Scientist: The target is a DUF2019 domain-containing protein: MKSADLREMSLEQLVLRFVEFAKLREQAELGFQIGKQNRAIGEIWRINAELKSRPGDQRIALTSLFNHPNRQVRCQAALATAYVAPTASRQVLETIIKLGWEPQSSQARERLMDLDSGFFVPS

The starting minibinder is: MIKAEPLKKGVVVIVVLKETGEISAFVADYETMELKILIDNGPTAEEMAEVKKTIKEEKEKWLAKQ

Colleague: All structures and binding effects here come from computational prediction, not laboratory measurement.

Scientist: The first trial makes T20S, V27I and D29N in the binder. T20 has no steady contact, V27 grazes target W45, and D29 rests against it. How does this compare with the start?

Colleague: It probably underperforms. No reliable pose emerges, so the cause is unclear.

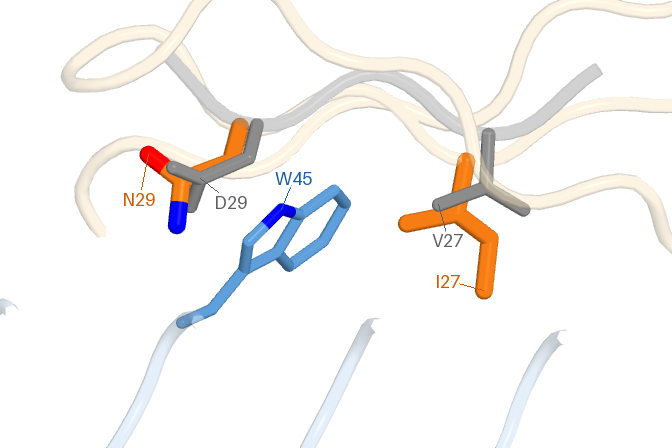
D29N and V27I beside target W45, with old side chains gray, new ones orange and target residues blue. The close-ups each come from a single predicted structure, whose polar contacts are dashed; the text counts only contacts that most of the models share.

Scientist: What's the likely effect of D29N with K36F? Binder K36 lies against target N38, I41 and W45.

Colleague: Likely a loss in binding. Both mutations alter neighbours of target W45, so either could be responsible.

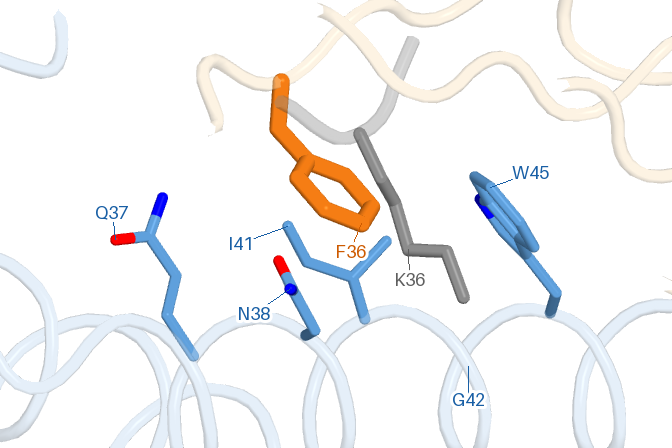
K36F with target Q37, N38, I41, G42 and W45.

Scientist: Is V27I with K56R tighter or looser? Binder K56 hydrogen-bonds to target G118's backbone.

Colleague: Predicted looser, with placement too uncertain to say whether arginine keeps that bond.

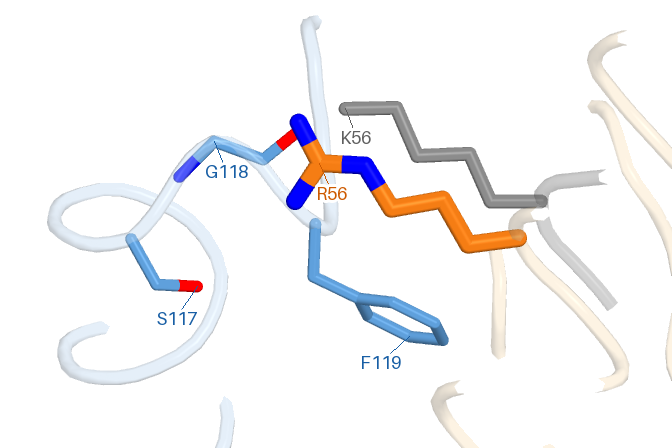
K56R with target S117, G118 and F119.

Scientist: Evaluate D29P, M33D and E34P. Binder M33 touches target F119 and F120, while E34 hydrogen-bonds to target W45 and pairs with R111.

Colleague: It probably underperforms. The pose is unresolved, but prolines may disrupt the strands, and aspartate is a poor partner for aromatic rings.

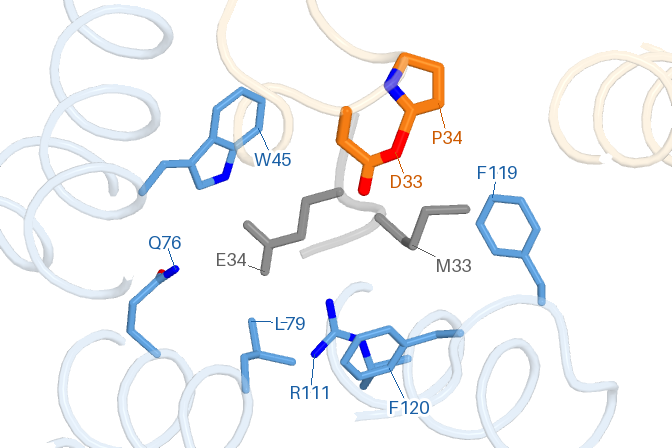
E34P and M33D overlaid on the earlier pose, near target W45, R111, F119 and F120.

Scientist: What should V12S with D29N do? Binder V12 has no regular target partner.

Colleague: Likely weaken binding. There are no dependable contacts to interpret, though a polar serine might destabilize the binder's fold.

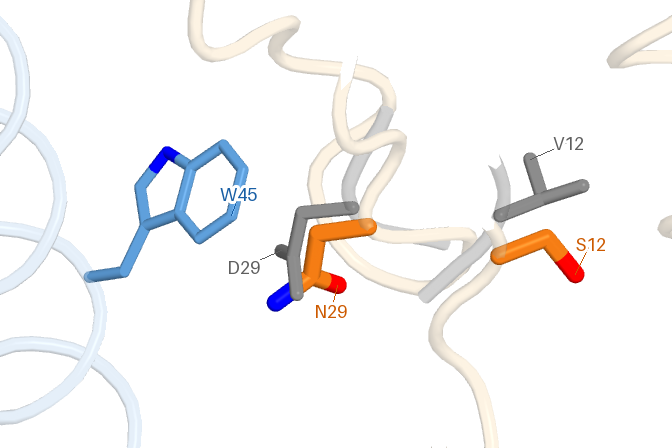
D29N and V12S with target W45.

Scientist: Do A28M, I37E and K52G tighten binding or loosen it? A28 skims target W45, I37's backbone bonds to target N38, and binder K52 meets target E110, D114 and F119.

Colleague: Loosen it, by prediction. Placement is uncertain, but glycine cannot keep lysine's salt bridges to those acidic residues, which may contribute.

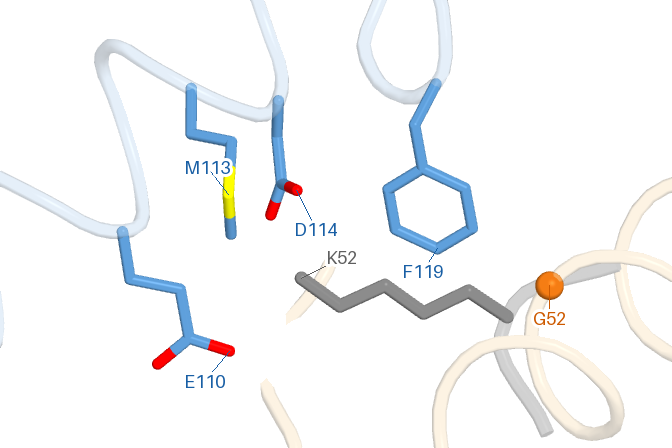
K52G overlaid on the earlier pose, with target E110, M113, D114 and F119.

Scientist: How does D29N with L35M compare? Binder L35 makes no lasting target contact.

Colleague: It probably falls short of the start, and offers no trustworthy pose to explain why.

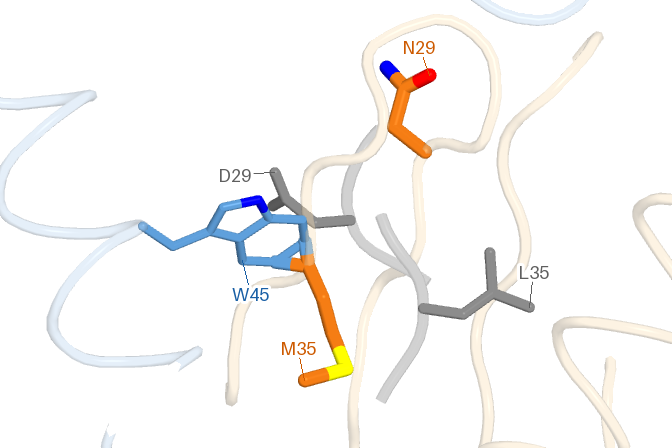
D29N and L35M with target W45.

Scientist: What about K36F alone, replacing the lysine against target N38, I41 and W45?

Colleague: Likely a loss. The binder finds no clear placement; perhaps the rigid ring fits poorly in this sequence context.

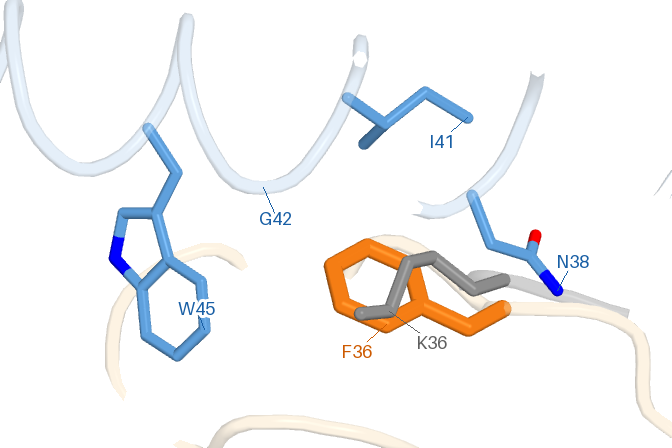
K36F with target N38, I41, G42 and W45.

Scientist: Is V16L with E31D tighter or looser? V16 has no steady target contact, and E31 forms a salt bridge with the target's K52.

Colleague: Predicted tighter, making this the best design so far. The shorter D31 keeps the bridge without the packing, while L16 still lacks a target partner and might act within the fold. Neither earns separate credit.

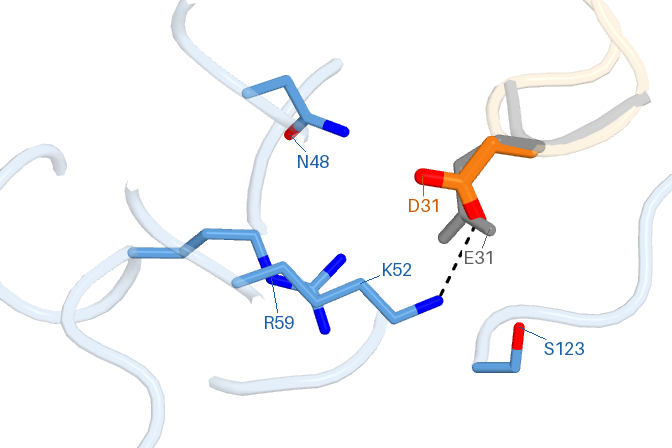
E31D with target N48, K52, R59 and S123.

Scientist: Carrying both forward, evaluate L35M. Here L35 brushes target W45 and F119.

Colleague: It probably underperforms by a wide margin. No convincing pose remains, and such light contacts hardly explain the drop.

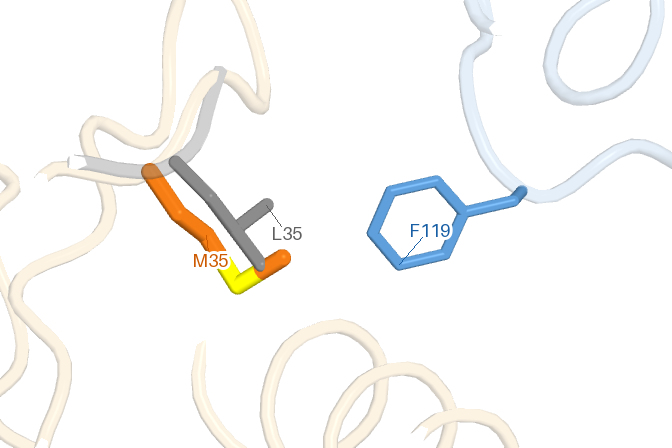
L35M with target F119.

Scientist: What's the likely effect of V27I with I37L? V27 grazes target W45, and I37's backbone bonds to target N38.

Colleague: Likely a loss. Both contacts persist, so they don't account for it.

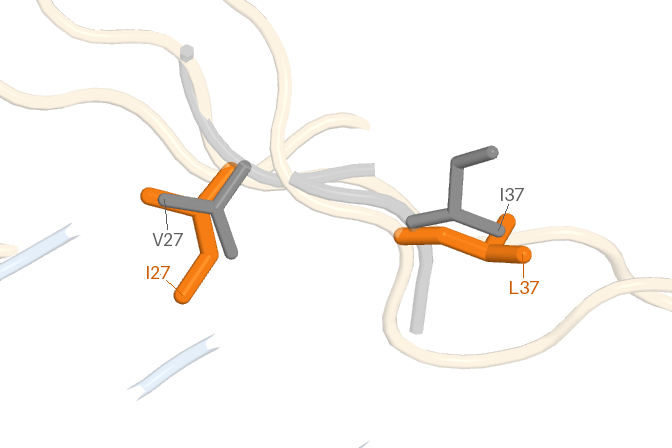
I37L and V27I, with no target residue near enough to draw.

Scientist: Is K36F tighter or looser now that L16 and D31 are present? The lysine still meets target N38, I41 and W45.

Colleague: Predicted tighter, so it stays. F36 lies against target I34, Q37, N38 and I41, where the isoleucines plausibly welcome a hydrophobic ring. Binder V11, E34 and L38 gain contacts with target W45, R25 and N38 respectively, though I37 loses its backbone bond. Since K36F hurt before, its benefit apparently depends on V16L, E31D or both.

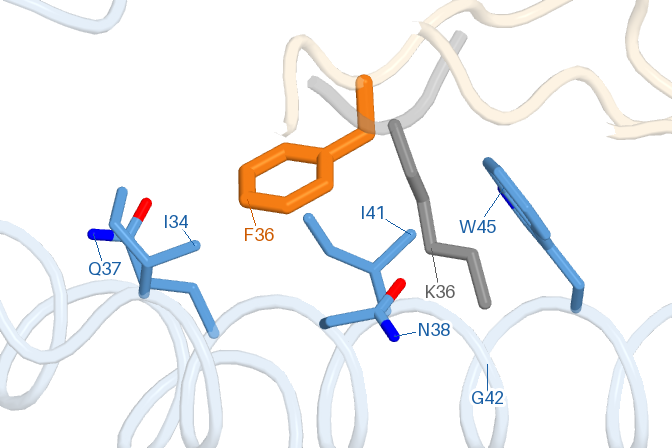
K36F with target I34, Q37, N38, I41 and W45.

Scientist: Evaluate K9D with L35M. K9 has no consistent contact, while L35 now rests on target F119.

Colleague: It probably does far worse than the best design so far. M35 only skims target W45, binder V11 loses that residue, and F36 trades target I34 and Q37 for it. Losing that hydrophobic packing may be costly.

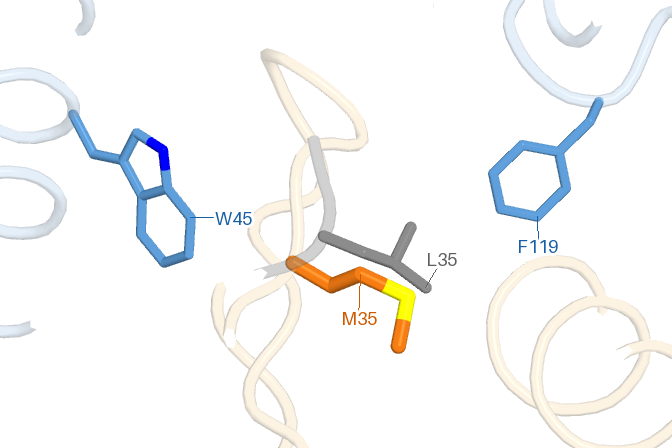
L35M with target W45 and F119.

Scientist: What do you expect from V12S, L35M and K56R? V12 lacks a target partner, L35 and K56 touch target F119, and K56 also bonds to target G118.

Colleague: Likely a large loss. Disturbed packing around F119 is possible, but the pose is too doubtful to tell.

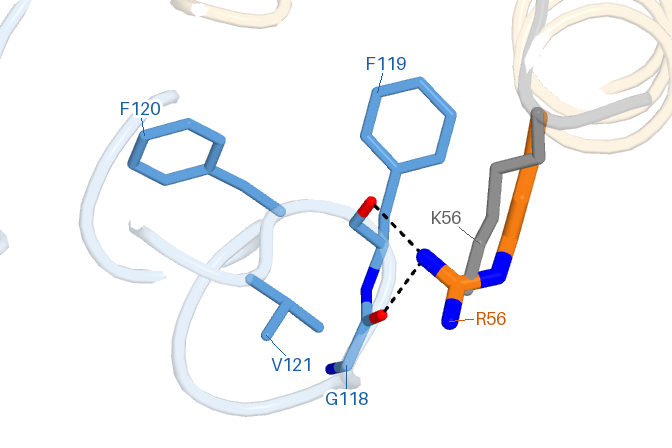
K56R with target G118, F119, F120 and V121.

Scientist: Tighter or looser with A28S, D29L and E34Y? All three original residues touch target W45, A28 only faintly. E34 also hydrogen-bonds to it and pairs with target R25.

Colleague: Predicted much looser, without a credible pose. Tyrosine lacks the charge for that salt bridge, which may be part of the reason.

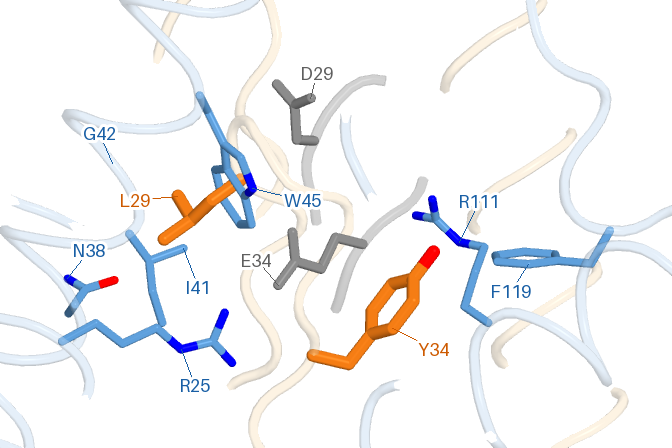
E34Y and D29L overlaid on the earlier pose, near target R25, W45 and R111.

Scientist: How does K56R fare alone, replacing the lysine against target G118 and F119?

Colleague: It probably underperforms severely. Its contacts are unresolved, but the charge is unchanged, suggesting that arginine's broader tip is the problem.

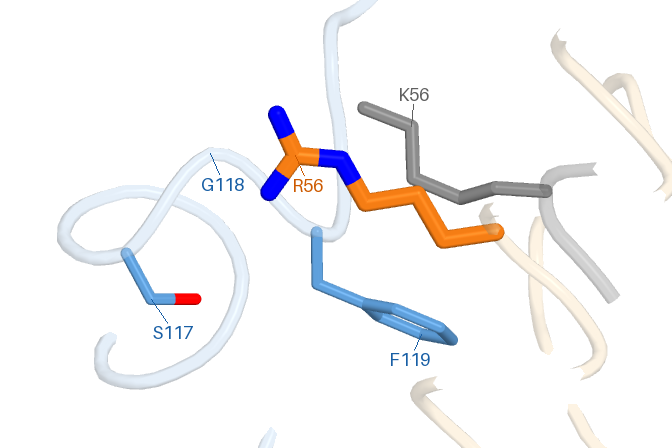
K56R with target S117, G118 and F119.

Scientist: What's the likely effect of V27I, D29N and L35M together? V27 and D29 sit against target W45, and L35 against target F119.

Colleague: Likely a large gain, and all three are kept. The pose shifts: I27 spans target N38, I41 and W45, and N29 stays on W45. M35 touches target E110 and bonds through its backbone to Q107. Binder L7 gains target N38, and E34 gains target R111 and F120. Meanwhile, binder D31, T32 and M33 lose target K52, R111 and F120 respectively. Each mutation appeared in losing trials, so the gain may come from their reseating this particular binder together.

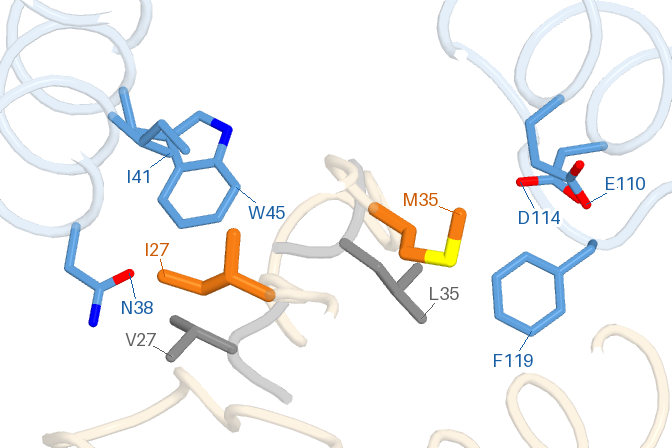
V27I and L35M with target N38, I41, W45, E110, D114 and F119.

Scientist: Tighter or looser with E34D, I55L and K56R? E34 engages target W45, R111 and F120, while I55 and K56 lean on target F119.

Colleague: Predicted far looser. Most contacts survive, but D34 loses target F120 and binder M35 loses target E110. Aspartate's shorter reach may matter, though K56R already hurt on its own.

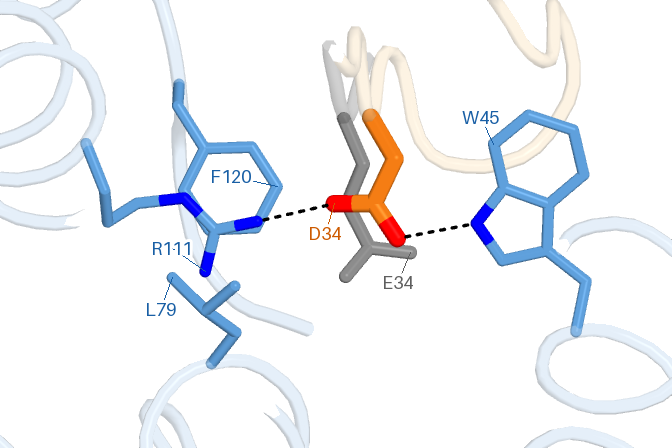
E34D with target W45, L79, R111 and F120.

Scientist: Which design is best overall?

Colleague: The one carrying V16L, V27I, D29N, E31D, L35M and K36F, with a confidently modelled interface and far better predicted binding than the start: MIKAEPLKKGVVVIVLLKETGEISAFIANYDTMEMFILIDNGPTAEEMAEVKKTIKEEKEKWLAKQ

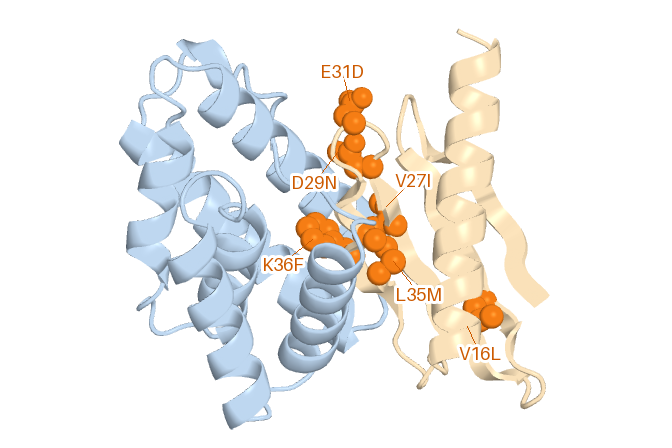
The final complex, with the target pale blue, the binder pale orange and mutated side chains as orange spheres.

Scientist: What does this target want from a binder?

Colleague: The predictions favor hydrophobic cover around target I41 and W45, supplied by binder V11, I27 and an aromatic F36, with N29 alongside. Binder L38 and I39 extend that cover to target I34. Along the same strand, the backbone of binder residues 35, 37 and 38 hydrogen-bonds to a patch formed by target R25, Q37 and Q107.

They also favor glutamate at binder position 34, reaching target W45, R111 and F120, and lysine at binder position 52, pairing with target E110 and D114. Target F119 is cushioned by binder M33, I55 and K56.

They argue against arginine at binder position 56 and, less directly, against strand prolines or removing the charges at 34 and 52. Context matters too: binder F36 is favored only with L16 and D31 in place, and M35 only in the design that also has I27, N29 and F36.